# Editing a minibinder against a helix-turn-helix domain-containing protein

The binder covers a hydrophobic patch on its target, a helix-turn-helix domain-containing protein. Leucine, valine, alanine and proline form the patch, and acidic side chains border it.

Target sequence: MDPNDARLIFANRLRHARQQAELTQEALGVAIGLAPDVARTRINRYEKGVNECDLRTAKRLASELDMPLAALYAETPEIADAITALTKLSVDEQRKESLRLQRKARPKKPASAGARKRGNQK

Starting binder, 89 residues: IKYIRHPPKELDPLNRPIIEPMQRAADRFFRETGGRGSDAEFLAYIDRERSRILARLGAPGDDPELQRAEERHQRLLAAFLLIAYSRSR

A model of the two together, with the target as the first chain:
Amino acid sequence: MDPNDARLIFANRLRHARQQAELTQEALGVAIGLAPDVARTRINRYEKGVNECDLRTAKRLASELDMPLAALYAETPEIADAITALTKLSVDEQRKESLRLQRKARPKKPASAGARKRGNQK
Amino acid sequence: IKYIRHPPKELDPLNRPIIEPMQRAADRFFRETGGRGSDAEFLAYIDRERSRILARLGAPGDDPELQRAEERHQRLLAAFLLIAYSRSR
Repeated sequence: MDPNDARLIFANRLRHARQQAELTQEALGVAIGLAPDVARTRINRYEKGVNECDLRTAKRLASELDMPLAALYAETPEIADAITALTKLSVDEQRKESLRLQRKARPKKPASAGARKRGNQK
Repeated sequence: IKYIRHPPKELDPLNRPIIEPMQRAADRFFRETGGRGSDAEFLAYIDRERSRILARLGAPGDDPELQRAEERHQRLLAAFLLIAYSRSR
């Protein structure tokens, strides 16, 4: 994957999450500790993919937006939503849902499985 | 100190009487310092006033989600107040 694509993925997820939280860029920036006079510009540059966001800052952003860090790097909004929902479940529920999705994503078994051969004979 | 027209929706999901006392604290700091306090001094003052108010109000409940929601709302309220203070001084 092109490193610029990763910046754009993060930028798109951040902008969407901020807009859903109904926060201005300035308010989000100050909430994570940026000075008021640079807060809007710094957040705007992240949302345009111009600047790479370090992981500590990304974690602060995710926490302020009430979402897991991983959701800011999800390739689609639907994957981001799934990650966010999963983190709200118990570990046992997470395990069950993960197995269900893994099975749904697997190819079907060939029809020639040996069950037919064993039942035959003669 | 003037507020922007639309505070974040999450400032009030717990319906706790925190916003007006914090606004009054911010106004008091501005009045007493003549706007000469630094952003850091303002935040320290606001943090102390928030702690006093929250101590009187008690916890928002036992649910960890409510506690985290309040912590987020308090950070946002402090940010909102700091922005207003910074623009006023």

The binder lays its third helix across this surface. Its L76, A79, L82, I83 and S86 cover target L23, A27, V30, A31 and P36, while its R72, R75 and R87 pair with target D66, E64 and E26, respectively. All structures and binding effects here are computed estimates, not measurements. Every edit is to the binder.

## Variant 1: L76D and L82F

Binder L76 rests on target L23, and L82 on target V30 and P36. The predicted outcome for engagement of the target is a large loss, so the start remains the running best. No reliable pose emerges. Burying aspartate against leucine is probably costly, and phenylalanine may crowd its site, but neither edit is isolated.

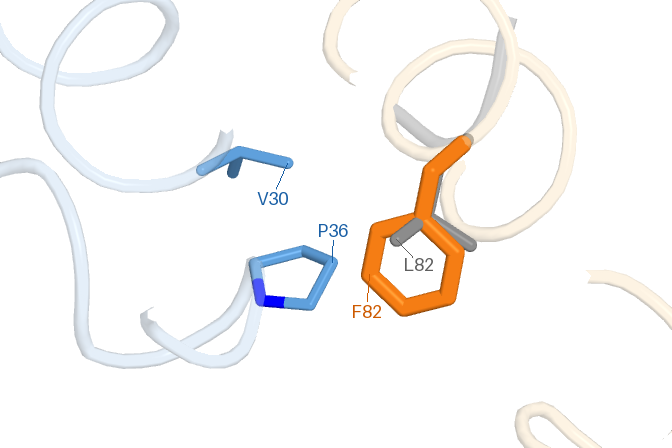
L82F overlaid on the earlier pose, with the old side chain gray, the new one orange, and target V30 and P36 blue. Dashes in these pictures mark polar contacts in a single prediction; a bond that most other predictions lack is treated as absent in the text.

## Variant 2: A79L and R87L

Binder A79 sits against target V30 and A31, and R87 forms a salt bridge with target E26. Against the running best, this variant loses heavily on predicted affinity and is dropped. Its placement is uncertain. Leucine may be too large for the alanine's site, and it cannot replace the arginine's charge.

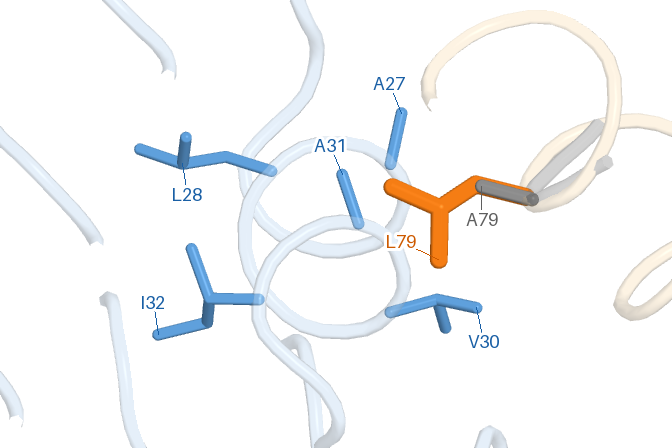
A79L overlaid on the earlier pose, with target A27, L28, V30, A31 and I32.

## Variant 3: I4P and S51R

Neither I4, in a binder loop, nor S51, in helix 2, touches the target steadily. For this binder, the pair is predicted to help binding, and it joins the running best. The new residues make no lasting contact either. Proline might stiffen the loop and arginine might favor the helix or complement the acidic surface, though both ideas are inferences.

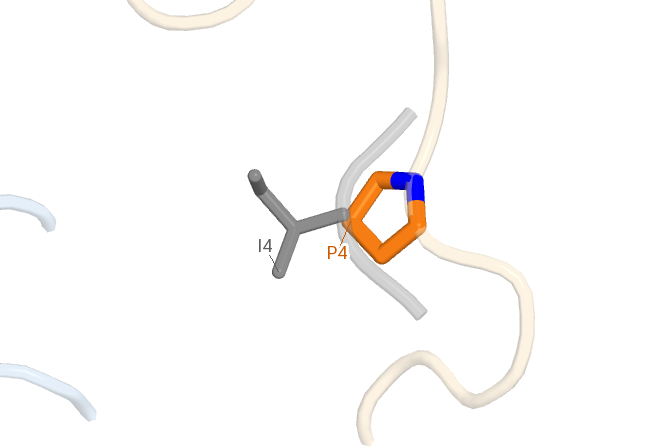
I4P, with no target residue close enough to draw.

## Variant 4: D39L and R72K

Binder D39, in helix 2, grazes target P36, while R72 lies against target E64 and D66. The edits severely compromise modelled affinity and are discarded. No dependable pose remains. Lysine keeps the charge, so arginine's broad guanidinium group may matter, although D39L could also be responsible.

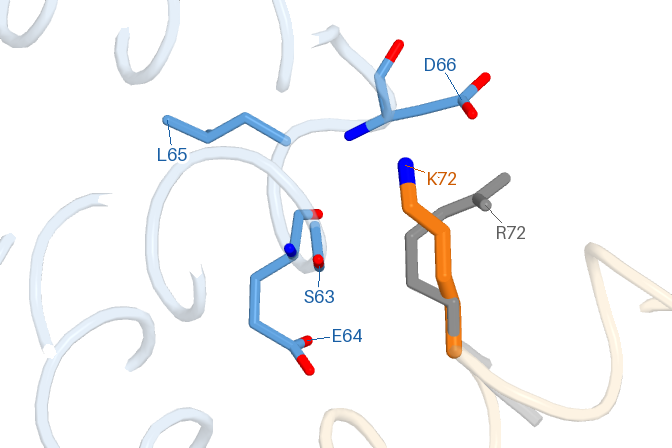
R72K overlaid on the earlier pose, with target S63, E64, L65 and D66.

## Variant 5: P8H, R72H and R87Q

Binder loop residue P8 brushes target E22, R72 meets target E64 and D66, and R87 pairs with target E26. The computed outcome is a large loss of engagement, and the running best stands. The binder has no clear placement. Histidine and glutamine are shorter than arginine and largely neutral, so they probably suit the acidic border poorly.

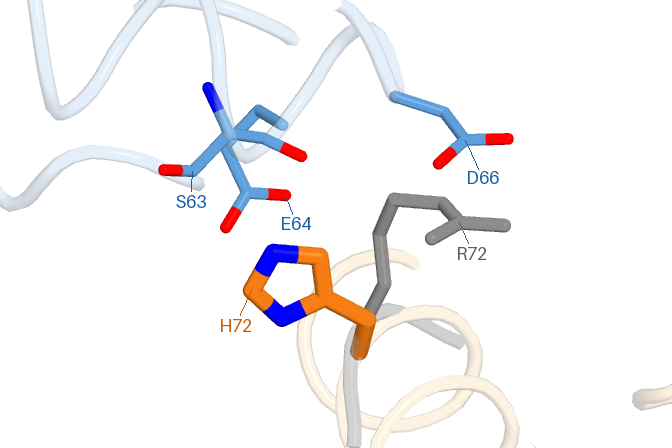
R72H overlaid on the earlier pose, with target S63, E64 and D66.

## Variant 6: D12S and Q23M

Binder D12, in a loop, and Q23, in helix 1, have no stable target partners. The variant roughly ties with the running best on predicted affinity and is not kept. Neither replacement gains a partner. Elsewhere, binder E10 settles against target L23 while binder R72 stops packing against target E64, shifts that may offset each other.

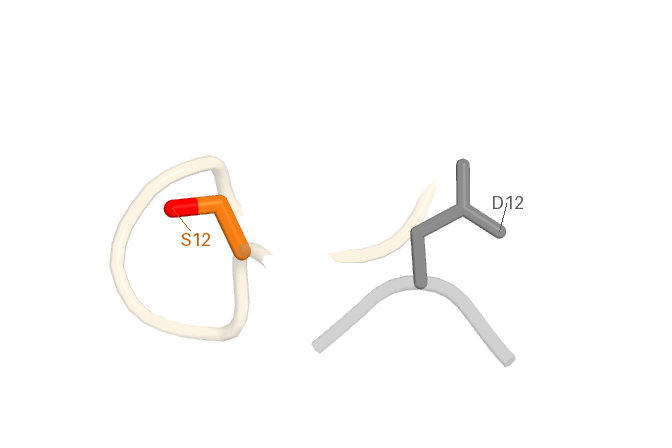
D12S, with the old binder overlaid on the new pose and no target residue near enough to draw.

## Variant 7: L76Y, L82F and I83R

Binder L76 covers target L23, L82 covers target V30 and P36, and I83 covers target E26, A27 and V30. Together the edits are expected to hinder binding greatly, and they are dropped. The new contacts cannot be assigned with confidence. Bulky rings and a long charged side chain may prevent the helix from seating on the patch.

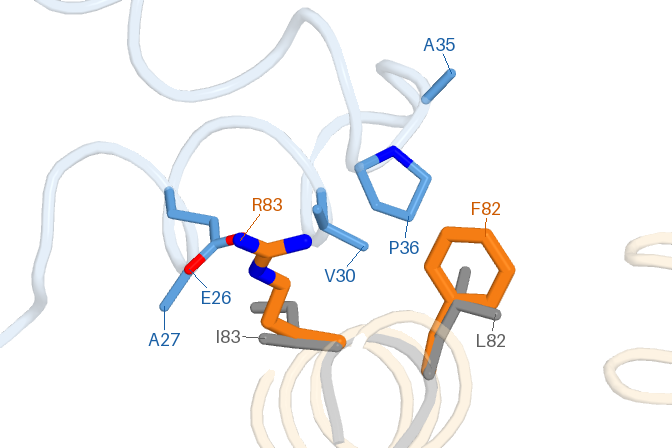
I83R and L82F overlaid on the earlier pose, with target E26, A27, V30, A35 and P36.

## Variant 8: I83L

This edit alone changes binder I83, which touches target E26, A27 and V30. It compromises predicted affinity, so isoleucine stays. Leucine keeps those neighbors and also reaches target P36. Since the two side chains are isomers, the likely issue is shape: branching near the backbone may fit more snugly here.

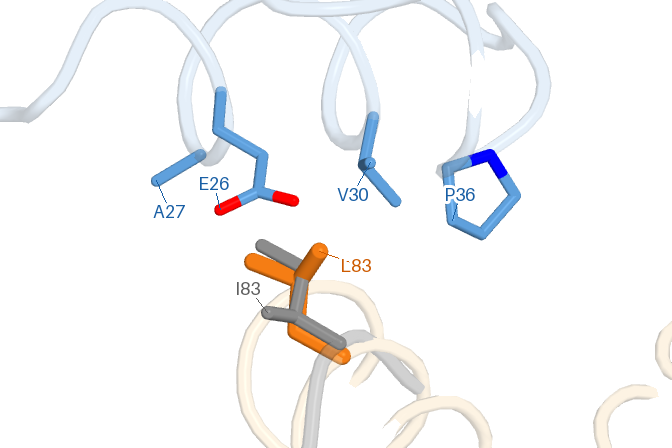
I83L with target E26, A27, V30 and P36.

## Variant 9: K2R, E10N and F80Y

Binder loop residues K2 and E10, and F80 in helix 3, lack persistent target contacts. The predicted outcome for engagement is an improvement, and all three edits carry forward. The replacements also lack such contacts. Removing a negative charge might ease repulsion from the acidic surface, but no single edit can be credited.

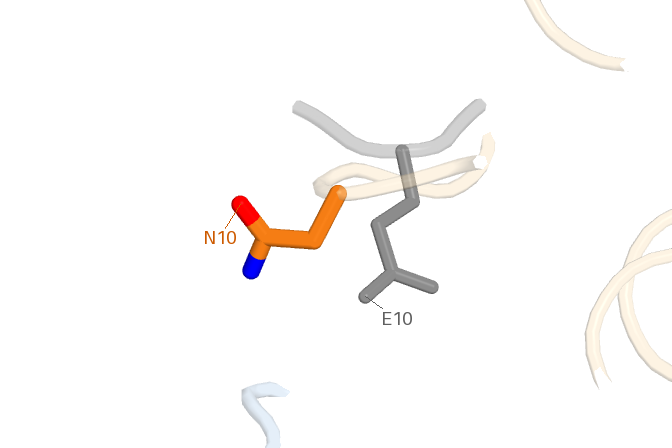
E10N, with no target residue close enough to draw.

## Variant 10: L76I and I83K

Binder L76 contacts target L23, and I83 contacts target E26, A27 and V30. Against the running best, the variant loses by a wide margin on computed affinity and is set aside. No trustworthy pose results. Lysine probably brings charge onto a nonpolar surface, and isoleucine may alter the fit against target L23.

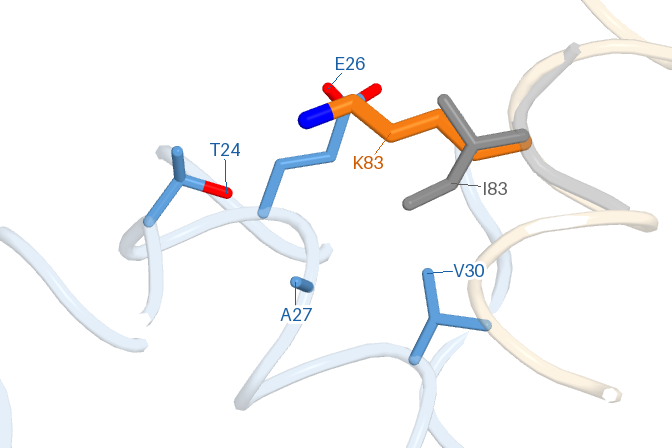
I83K overlaid on the earlier pose, with target T24, E26, A27 and V30.

## Variant 11: I83M, S86I and R87Y

Binder I83 lies on target E26, A27 and V30, S86 meets target P36, and R87 bridges to target E26. The combination strongly hinders modelled binding and is not retained. Its pose is unreliable. Plausible causes include the missing charge, methionine's flexibility and added bulk against the target proline.

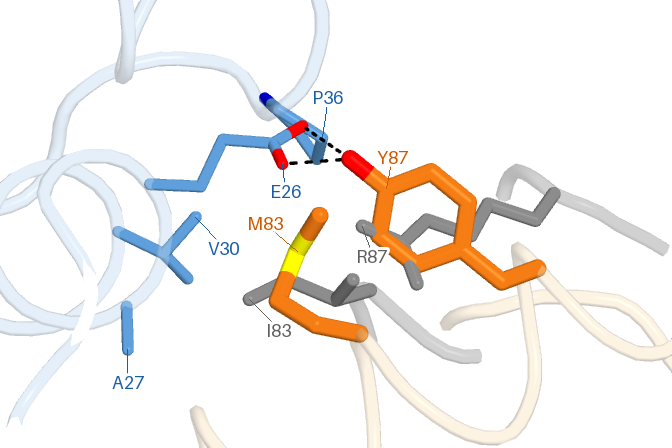
I83M and R87Y with target E26, A27, V30 and P36.

## Variant 12: I1M and E71A

Neither I1, at the binder's N terminus, nor E71, in helix 3, holds a target contact. The edits boost predicted affinity and enter the running best. Neither new residue engages the target steadily. Alanine favors helices and removes an acid beside binder R72, which might help, but its effect cannot be separated from that of I1M.

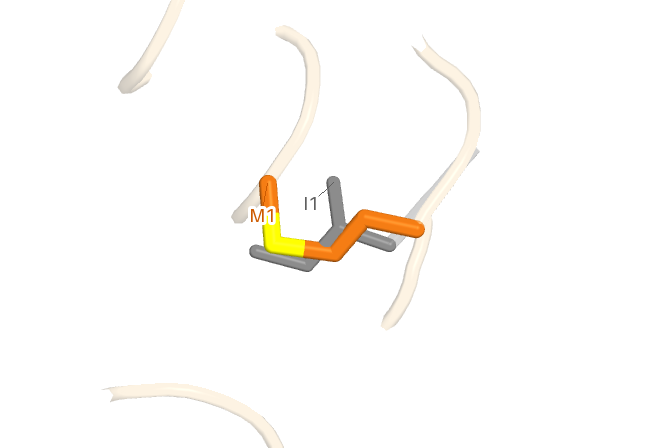
I1M, with no target residue close enough to draw.

## Variant 13: I18L

Binder I18 sits in helix 1 without a regular target partner. The computed outcome is improved engagement, making this the running best. L18 has no such partner either, and binder I83 loses its contact with target A27. The contacts do not explain the gain; leucine may stabilize the helix or improve packing within the binder.

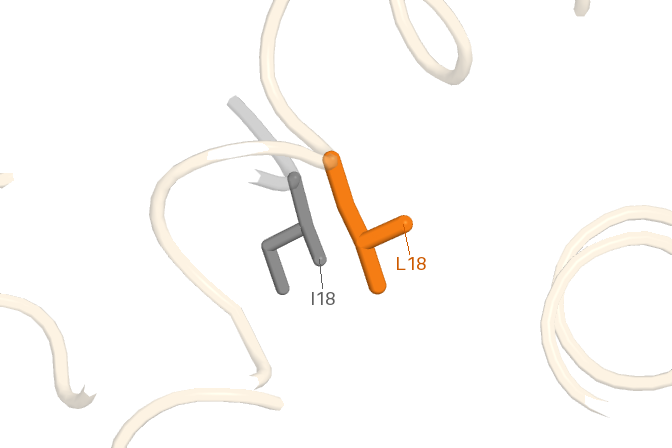
I18L, with no target residue close enough to draw.

## Variant 14: I83K and R87H

Binder I83 now rests on target E26 and V30, and R87 still pairs with target E26. The variant falls far behind the running best on predicted affinity and is dropped. It cannot be placed reliably. Moving the positive charge back one helical turn probably sacrifices both hydrophobic packing and the salt bridge.

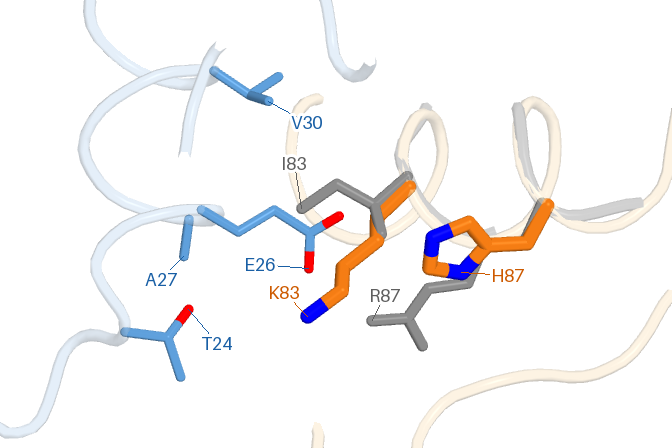
I83K and R87H overlaid on the earlier pose, with target T24, E26, A27 and V30.

## Variant 15: P7F and I19A

Binder P7, in a loop, and I19, in helix 1, make no sustained target contact. The pair is predicted to hinder binding severely and is discarded. Neither replacement gains a contact, but the interface shifts. Binder P8 meets target L23, and I83 regains target A27. Binder R72 loses its salt bridge with target D66 and hydrogen-bonds to the backbone of target E64. Losing a rigid proline or a bulky isoleucine may disturb the fold supporting helix 3.

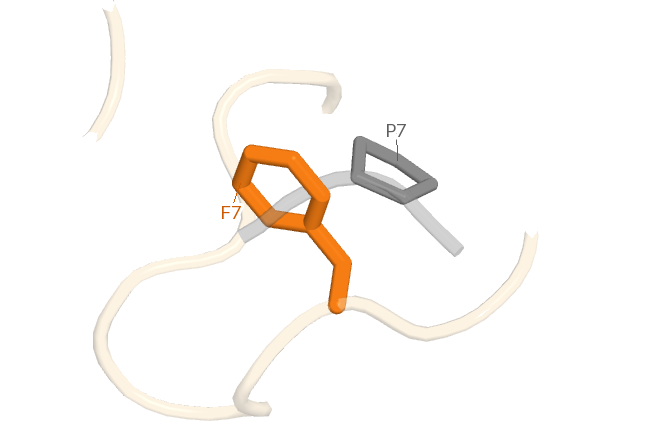
P7F, with the old binder overlaid on the new pose and no target residue near enough to draw.

## Variant 16: Q23R and A59V

Binder Q23, in helix 1, and A59, in a loop, have no steady hold on the target. The edits compromise expected affinity, and the running best stands. The new residues make no stable contacts either, leaving the loss unexplained.

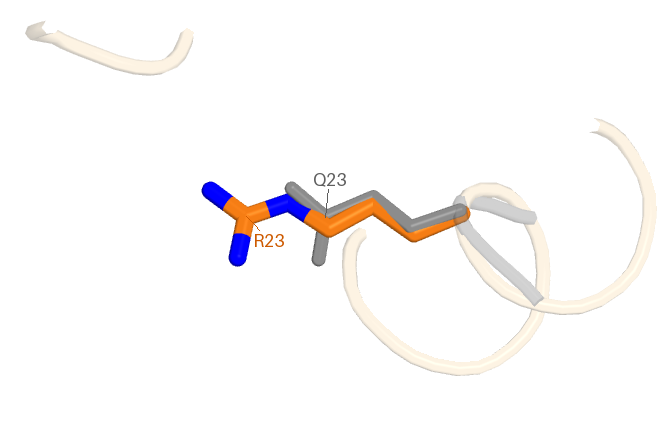
Q23R, with no target residue close enough to draw.

## The resulting design

The overall best is variant 13, which carries I1M, K2R, I4P, E10N, I18L, S51R, E71A and F80Y.

Final sequence: MRYPRHPPKNLDPLNRPLIEPMQRAADRFFRETGGRGSDAEFLAYIDRERRRILARLGAPGDDPELQRAEARHQRLLAAYLLIAYSRSR

Its predicted binding is far better than that of the start, and its interface is modelled with confidence. The contacting residues of helix 3 are unchanged, and binder K9 now forms a salt bridge with target E22.

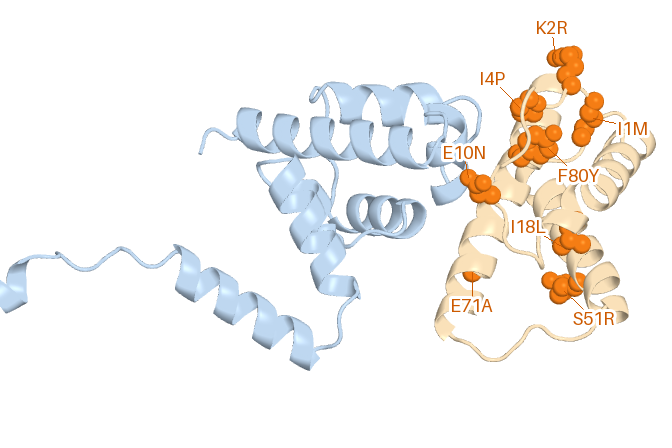
The final complex, with the target pale blue, the binder pale orange and side chains that differ from the start as orange spheres.

## What this target wants from a binder

The predictions favor a helix with a closely fitted, mostly nonpolar face: L76 on target L23, small A79 on target V30 and A31, L82 on target V30 and P36, I83 on target E26 and V30, and small S86 on target P36. At binder position 83, even leucine fares worse. Around that face, they favor keeping binder R72, R75 and R87 opposite target D66, E64 and E26, with binder K9 reaching target E22. Most of these preferences rest on combined edits, and those for R75 and K9 on modelled contacts alone.

The predictions argue against adding charge or bulk to the nonpolar face and against replacing the bordering arginines. All the predicted gains come from positions without steady target contacts, although edits at such positions can also be very costly. The favored approach is to preserve the binding face and tune the scaffold around it cautiously.